Scientist: The target is a TfoX N-terminal domain-containing protein: MEMPKASEQDKERFRRVVPDHPDVVVKPMFGNLGAFINGNMFAGLFGSTIGVKLSDADRNVLESSERTVPFGPAERPMGGYTGLPEVWNEEGDGDDTRARAWAEKALEYIATLPPKEPKARTPKARTPRAAAK

The starting design is an 81-residue minibinder: NAEADRILEEFIEEALERDISDPDIVASYFVGELKRVIGSQYSKEDFLALVDKETAKFFKLLKKRLKEKRKAEKKKGGKNN

In silico complex, binder last:
């Protein structure tokens, strides 16, 4: 079957699943979404499927304990990502707790990687204080 | 295929605009869109061949465009050499 673009409902779910963190940026990704920490993607949306990039240990736990799916198109799955079970959102398990917990593990793992963006720059602060001088 | 080339150009433009620098991530989304838009026009074997051809073209062109972008930004920032 053809791969659908993400619906607005799918995007809203993805935003709820992405951890609330000041350095996390969610970007449009070709009709889908991706979540980045320091320029590195740790979670993505592909149609209705949420994928997460986990350490090898966490990936092994998830894939052995849940009915995961490949993330991305069958012709070129996205390497290193694991697709979360579709039934988590279709059966009205509606609080997204499980998906969020795994997205948090992905964030923790990817946050340890070197930043891709050298954007952590602060202007050299020169603030004259009228009262001090 | 003209539609495949159109999709390729759209993905390259968006990747550059959004600073999405991981080509493998972009390539997977690109293949997904090829399948969605034109996949039904091809047999399975022919579609896989198209994917191979378009992916190779995509990587080559994206690499070239990233190099040009860095060069243009360098000229804009310091135009003496």
């Amino acid at each position: 079957m053809e791969m659908p673009k993400a619906s607005e409902q799918d995007k809203e779910r993805f935003r709820r699943v992405v951890p609330d963190h000041p350095d996390v940026v969610v970007k449009p990704m070709f009709g889908n979404l991706g979540a980045f920490i320091n320029g590195n993607m740790f979670a993505g949306l592909f149609g209705s499927t949420i994928g997460v990039k986990l350490s090898d240990a966490d990936r092994n736990v998830l894939e052995s304990s849940e009915r995961t799916v490949p993330f991305g198109p069958a012709e070129r799955p996205m390497g290193g990502y694991t697709g979360l079970p579709e039934v988590w959102n279709e059966e009205g398990d509606g609080d997204d707790t499980r998906a969020r917990a795994w997205a948090e593990k992905a964030l923790e793992y990817i946050a340890t990687l070197p930043p891709k963006e050298p954007k952590a720059r602060t202007p050299k602060a020169r603030t004259p204080r009228a009262a001090a001088k | 295929n003209a539609e495949a080339d159109r999709i390729l150009e759209e993905f390259i433009e968006e990747a550059l605009e959004r600073d999405i620098s991981d080509p493998d991530i972009v390539a997977s989304y690109f293949v997904g869109e090829l399948k969605r838009v034109i996949g039904s026009q091809y047999s399975k074997e022919d579609f896989l061949a198209l994917v191979d051809k378009e992916t190779a073209k995509f990587f080559k062109l994206l690499k070239k465009r990233l190099k040009e972008k860095r060069k243009a930004e360098k000229k804009k920032g310091g135009k003496n050499n």

Where do they meet?

Colleague: The binder's second helix and the preceding loop lie across target strands and loops bearing Met29, Phe30, Met41, Phe46 and Met78, with charged Lys5, Glu75, Arg76 and Lys116 nearby. Its first and third helices also make contact. Every structure and outcome here is computed, not measured.

Scientist: The first trial is Val26Gln. The binder's Val26, in the second helix, rests against target Phe30. What happens?

Colleague: It is predicted to bind worse. Glutamine finds no lasting contact, probably because a polar amide is a poor partner for that aromatic ring. The starting design remains the parent sequence, the best so far, on which each trial builds.

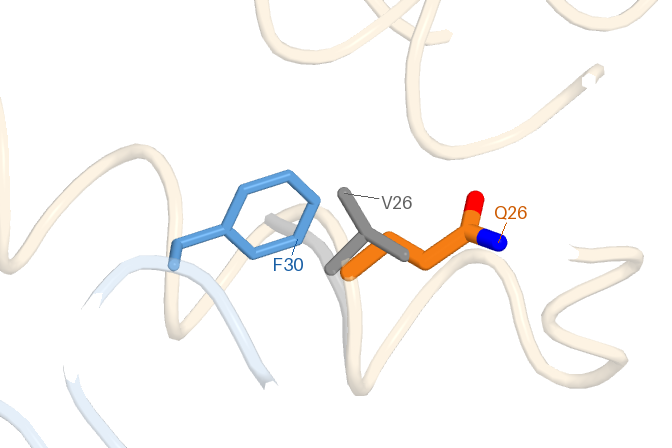
Val26Gln beside target Phe30, with the old side chain gray, the new one orange and target residues blue. Each close-up shows one of several predicted models, with close polar atoms joined by dashes; the description keeps to bonds found in a majority of the models.

Scientist: What about Phe59Ile, in the third helix? The phenylalanine lies against target Arg76.

Colleague: Predicted binding is improved, and the edit is kept. Isoleucine only grazes Arg76, but binder Thr55 now meets it, and binder Asp19 gains a backbone hydrogen bond to target Lys27. The smaller side chain may let the binder settle differently.

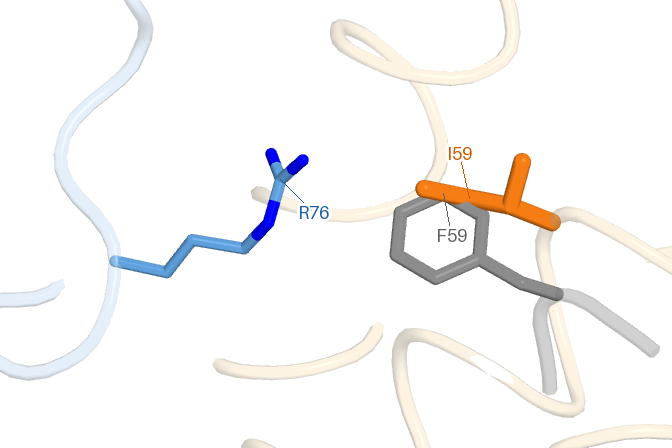
Phe59Ile near target Arg76.

Scientist: Next is Ala2Pro/Phe11Tyr, in the first helix. Ala2 has no lasting target contact, while Phe11 touches target Phe30.

Colleague: The pair is predicted to boost binding and joins the parent sequence. Pro2 stays clear of the target, Tyr11 keeps the Phe30 contact, and binder Val51 reaches target Glu75. Tyrosine adds a hydrogen-bonding hydroxyl without giving up the ring, though neither edit can be credited alone.

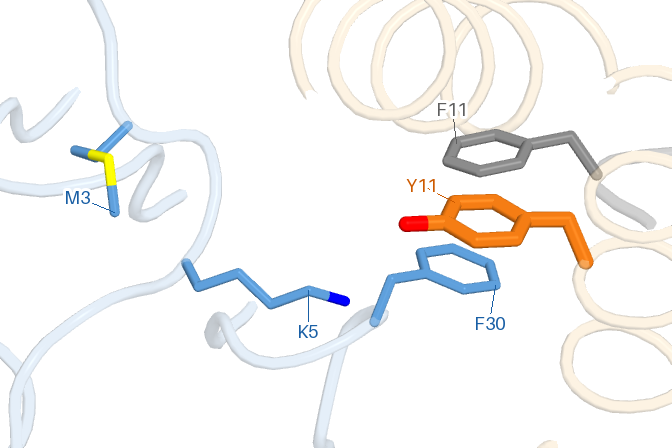
Phe11Tyr with target Met3, Lys5 and Phe30.

Scientist: And Ser21Gln/Asp22Glu, in the loop? Ser21 brushes target Lys116, and Asp22 forms a salt bridge with it.

Colleague: This is a better predicted binder, so both edits carry forward. Gln21 lies against Lys116 and makes a backbone hydrogen bond to it. Glu22 keeps the salt bridge while touching target Met41 and hydrogen-bonding to its backbone. Binder Ile25 also gains target Tyr81. Longer polar side chains seem to suit this gap.

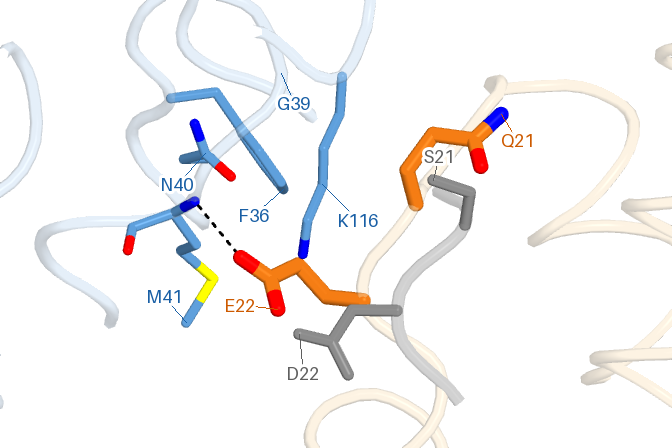
Ser21Gln/Asp22Glu with target Met41 and Lys116.

Scientist: Now Tyr11Phe/Ser28Asn. In the parent sequence, Tyr11 touches target Phe30 and hydrogen-bonds to target Lys5. Ser28, in the second helix, sits against target Pro73 and Met78 and hydrogen-bonds to Arg76, including its backbone.

Colleague: Predicted binding is reduced, so the pair is dropped. Phe11 keeps Phe30 but cannot bond to Lys5. Asn28 still bonds to Arg76, though no longer to its backbone. Either loss could be responsible.

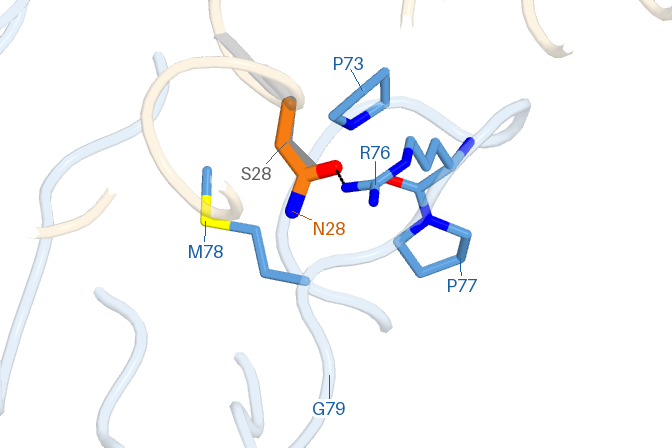
Ser28Asn with target Pro73, Arg76 and Met78.

Scientist: How does Val26Leu fare, at the valine that meets target Phe30?

Colleague: It is predicted to bind far worse. Leucine touches target Met29 as well as Phe30, but binder Tyr29 loses Phe30. With glutamine also unfavorable, the spot probably needs a compact side chain, and being hydrophobic is not enough.

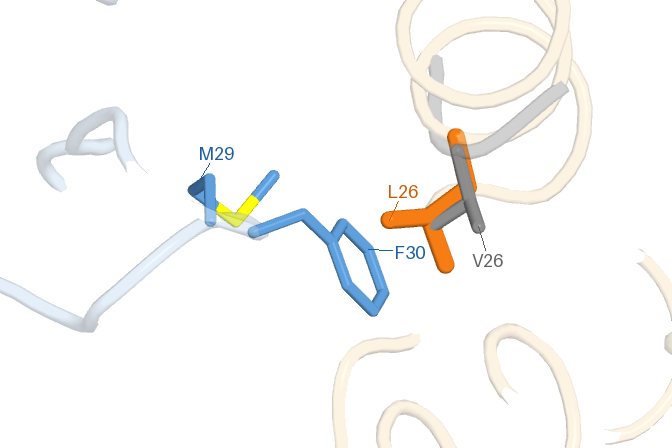
Val26Leu with target Met29 and Phe30.

Scientist: Take Tyr29Phe/Arg36His, in the second helix. Tyr29 nestles among target Met29, Phe30, Asn32, Phe46 and Met78 and hydrogen-bonds to the Leu45 backbone. Arg36 sits near target Lys5, another positive charge.

Colleague: Together they are predicted to impair binding. Phe29 keeps those neighbors and adds target Met3, but loses the Leu45 bond, while His36 just skims target Met1. The missing hydroxyl is a plausible cause, though it is not isolated.

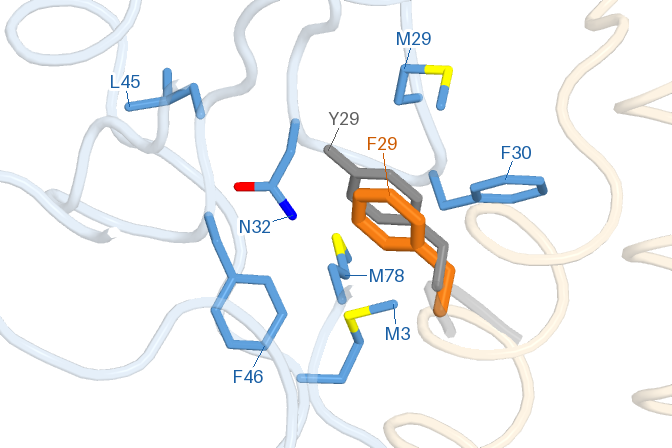
Tyr29Phe with target Met29, Phe30, Leu45 and Phe46.

Scientist: What of Ser28Gln/Phe47Tyr? Ser28 bonds to target Arg76, and Phe47, in the third helix, touches target Glu75.

Colleague: Predicted binding is sharply reduced. Tyr47 still touches Glu75, and Gln28 retains only the bond to Arg76's backbone. Binder Asp24 loses its salt bridge and backbone hydrogen bond to Arg76, which pairs with binder Asp52 instead. The longer glutamine may be displacing the arginine.

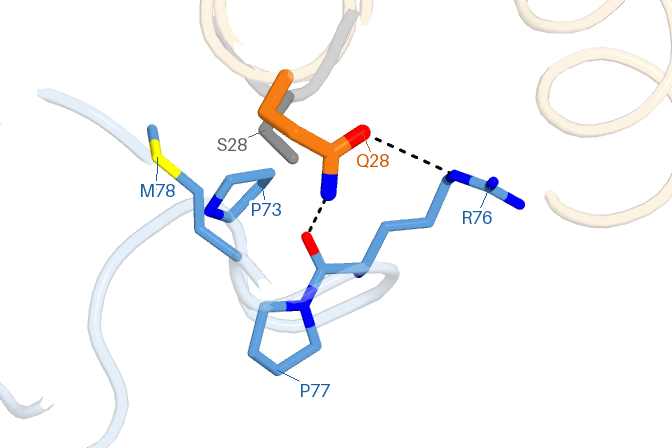
Ser28Gln with target Pro73, Arg76 and Met78.

Scientist: Then Ile25Tyr/Tyr29Met, both in the second helix. Ile25 contacts target Met41, Met78 and Tyr81, and Tyr29 fills the site by target Phe30 and Phe46.

Colleague: That makes a much poorer predicted binder. Tyr25 loses Tyr81. The binder's new Met29 touches target Met3, Phe30 and Phe46, but gives up target Met29, Asn32, Met78 and the Leu45 bond. A flexible chain probably cannot fill the ring's place, although either edit may contribute.

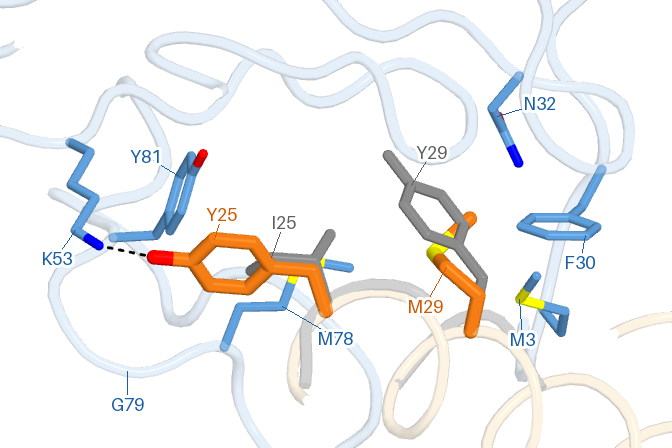
Ile25Tyr/Tyr29Met with target Phe30, Met78 and Tyr81.

Scientist: And Asp19Met/Ala27Leu? Asp19, in the loop, has its backbone bond to target Lys27 but sits near the like charge of target Glu117. Ala27, in the second helix, grazes target Arg76.

Colleague: They are predicted to diminish binding greatly. Met19 has no lasting contact. Leu27 rests against Arg76, but binder Thr55 loses that residue and binder Ile20 loses target Phe36. A shifted loop or crowding near Arg76 might outweigh any relief of repulsion.

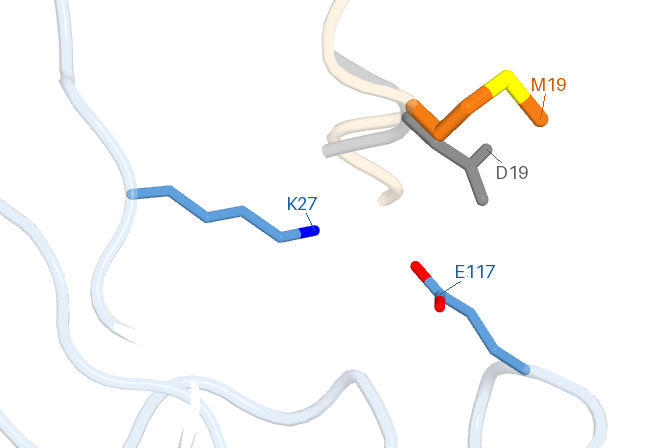
Asp19Met with target Lys27 and Glu117.

Scientist: What does Ser28Leu do alone, replacing the serine that bonds to target Arg76?

Colleague: Predicted binding falls steeply. Leucine reaches target Phe46, Phe71 and Gly72 besides Pro73 and Met78, but cannot supply serine's hydrogen bonds. Binder Asp24 loses its hold on Arg76 too. Extra hydrophobic contact apparently cannot replace that polar network.

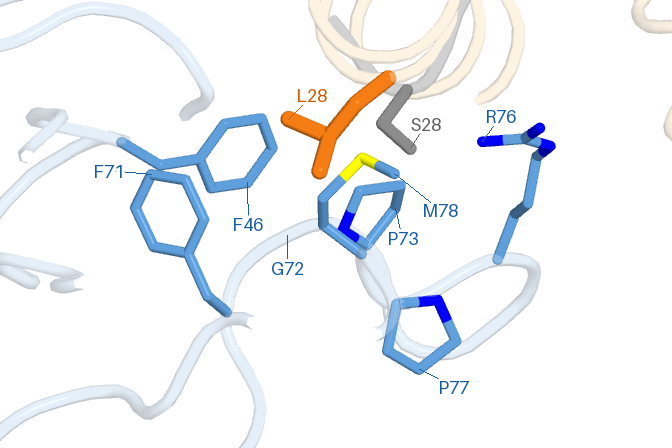
Ser28Leu with target Phe46, Phe71, Pro73 and Arg76.

Scientist: Next, Tyr11Leu/Lys35Tyr. Tyr11 engages target Phe30 and Lys5, while Lys35, in the second helix, forms a salt bridge with target Glu75.

Colleague: This design is predicted to bind much worse. Leu11 keeps Phe30 without the Lys5 bond, and Tyr35 only brushes target Met1, Glu2 and Glu75. Each edit removes a polar interaction, so both may matter.

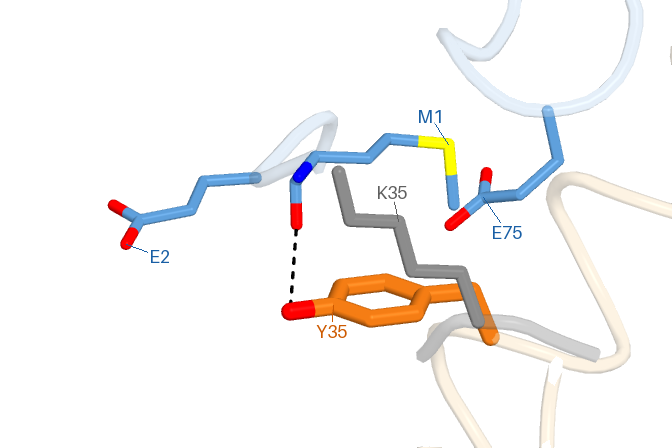
Lys35Tyr with target Met1, Glu2 and Glu75.

Scientist: How about Gln21Trp/Ser28Phe? Gln21 holds target Lys116, and Ser28 holds target Arg76.

Colleague: The pair is predicted to impair binding severely. Trp21 finds no stable partner, and binder Glu22 loses its bond to the target Met41 backbone. Phe28 makes the same contacts as leucine did, again without bonding to Arg76. Bulky rings seem ill suited to these polar roles.

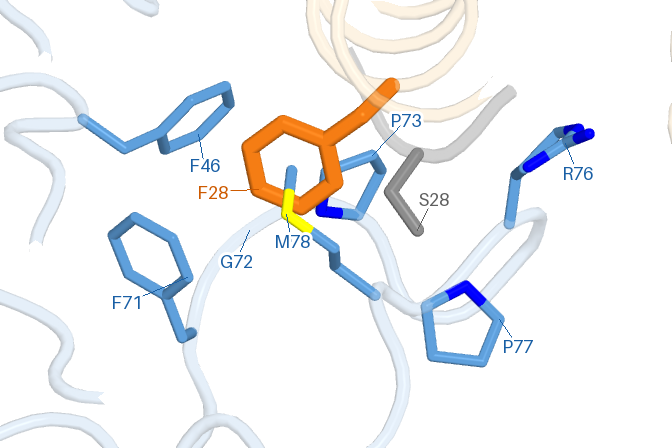
Ser28Phe with target Phe46, Phe71, Pro73 and Arg76.

Scientist: Consider Glu22Phe. This loop glutamate links the target's Met41 backbone and Lys116.

Colleague: It is a far poorer predicted binder. Phenylalanine lies against target Phe36, Asn40 and Lys116, but the salt bridge and Met41 bond vanish, and binder Gln21 lets go of Lys116. The carboxylate probably anchors the loop.

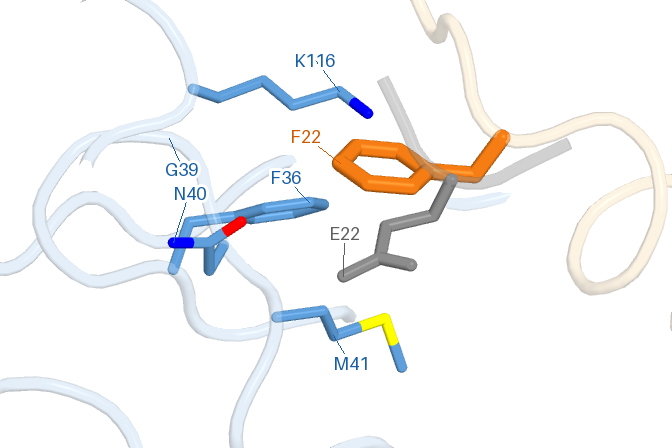
Glu22Phe with target Phe36, Asn40, Met41 and Lys116.

Scientist: And Ile20Gln, in the same loop? Ile20 touches target Met29, Phe30 and Phe36.

Colleague: It is predicted to diminish binding. Glutamine keeps only Met29. Backbone hydrogen bonds also go, from binder Arg18 and Asp19 to target Lys27 and from binder Gln21 to target Lys116. The isoleucine's hydrophobic fit likely positions its neighbors.

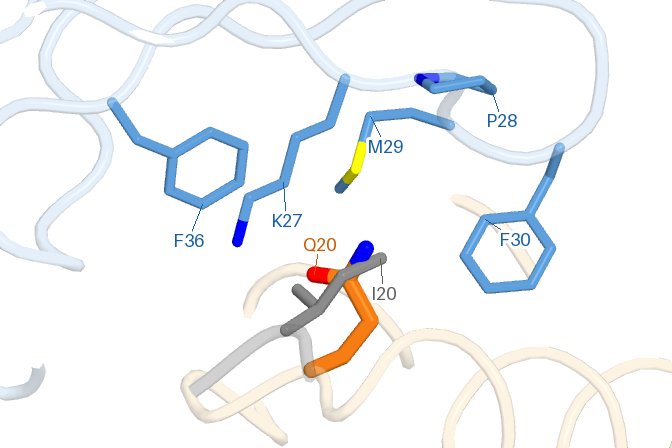
Ile20Gln with target Lys27, Met29, Phe30 and Phe36.

Scientist: What about Arg36Thr, where the arginine sits near target Lys5?

Colleague: Predicted binding is essentially unchanged, and the parent sequence keeps arginine. Threonine removes the like-charge pairing and hydrogen-bonds to the target Met3 backbone, while binder Val51 loses target Glu75. These may offset each other, or simply matter little.

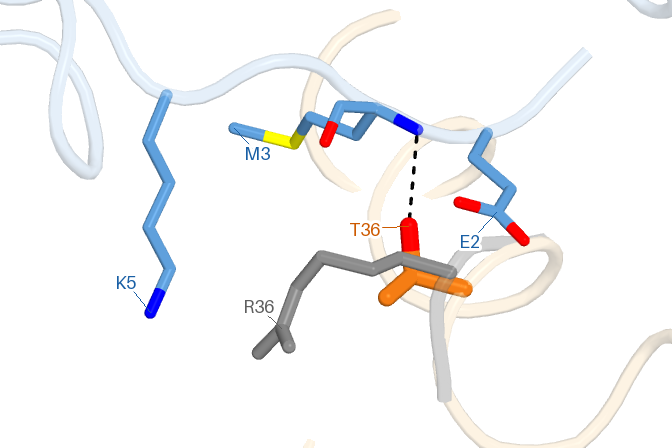
Arg36Thr with target Glu2, Met3 and Lys5.

Scientist: Now Glu22Trp, at the glutamate that bonds to target Met41 and Lys116.

Colleague: Predicted binding is greatly reduced. Tryptophan touches target Asn40 and Lys116 and hydrogen-bonds to the Gly39 backbone, but the salt bridge and Met41 bond are gone, and binder Ile25 loses target Tyr81. As with phenylalanine, a ring seems no substitute for the charge.

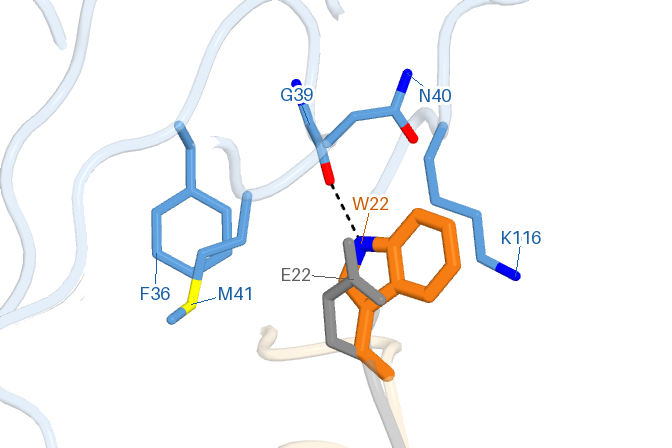
Glu22Trp with target Gly39, Asn40, Met41 and Lys116.

Scientist: Then Ala15Val/Arg36Tyr. Ala15, in the first helix, skims target Phe30, and Arg36 neighbors target Lys5.

Colleague: The result is predicted to bind worse. Val15 settles against Phe30, while Tyr36 touches target Met3 and Pro4 and bonds to the Met3 backbone. Binder Val51 loses target Glu75, but that also happens with threonine at no net cost, so the contacts leave this unexplained.

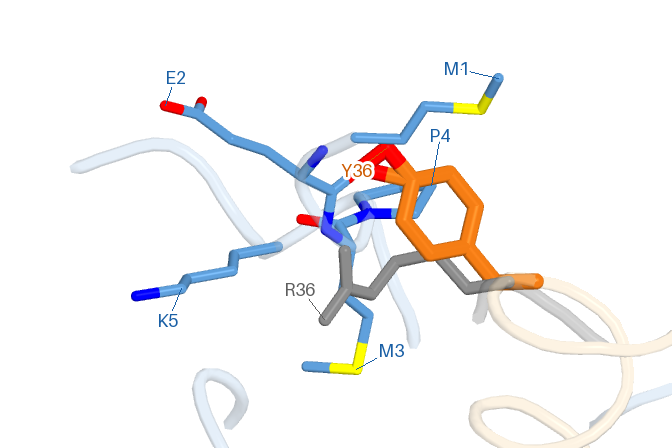
Arg36Tyr with target Met3, Pro4 and Lys5.

Scientist: And Ala27Tyr/Arg36Asn? Ala27 lightly touches target Arg76, and Arg36 is again the residue near target Lys5.

Colleague: These edits are predicted to impair binding. Asn36 meets target Met3 and Tyr27 leans on Arg76, but binder Asp24 loses its salt bridge and backbone bond to that arginine. Bulk at position 27 may disturb Arg76, though it is never tried alone.

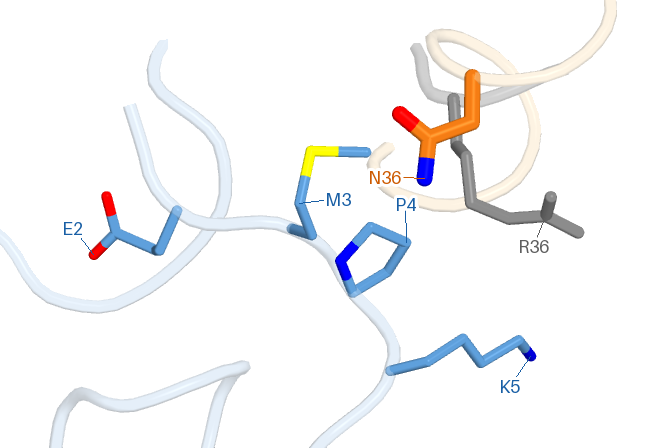
Arg36Asn with target Met3, Pro4 and Lys5.

Scientist: Which design comes out best overall?

Colleague: The one carrying Ala2Pro/Phe11Tyr/Ser21Gln/Asp22Glu/Phe59Ile. It is predicted to bind far better than the start, with a confidently modelled interface.

Its sequence is: NPEADRILEEYIEEALERDIQEPDIVASYFVGELKRVIGSQYSKEDFLALVDKETAKFIKLLKKRLKEKRKAEKKKGGKNN

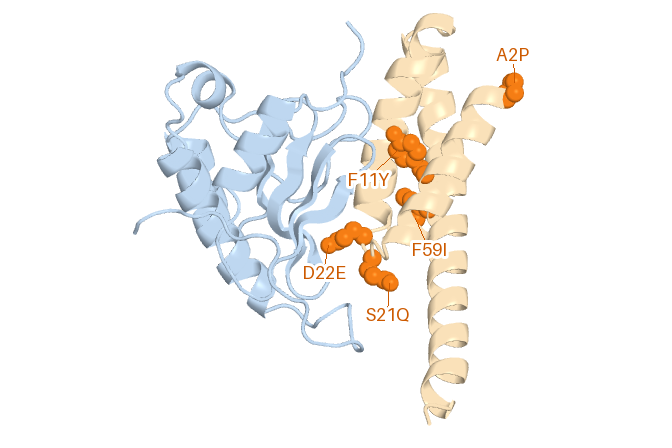
The final complex, with the target pale blue, the binder pale orange and side chains that differ from the start as orange spheres.

Scientist: So what does this target want from a binder?

Colleague: The predictions favor a closely fitted hydrophobic center, with binder Ile20 and compact Val26 against target Phe30. Paired edits also point to Ile25 by target Met41, and Tyr29 with its hydroxyl at the target Leu45 backbone.

Around that center, they favor small, polar Ser28 and acidic Asp24 holding target Arg76, and acidic Glu22 linking target Lys116 and Met41. Isoleucine is preferred to phenylalanine at binder position 59. Binder Tyr11, Gln21 and Lys35 look useful, though their effects are not isolated, and position 36 tolerates threonine.

They disfavor larger side chains at binder positions 26 and 28, and possibly 27, along with glutamine at 20 and aromatic rings at 22. Added contact here does not appear to repay a lost hydrogen bond network or salt bridge.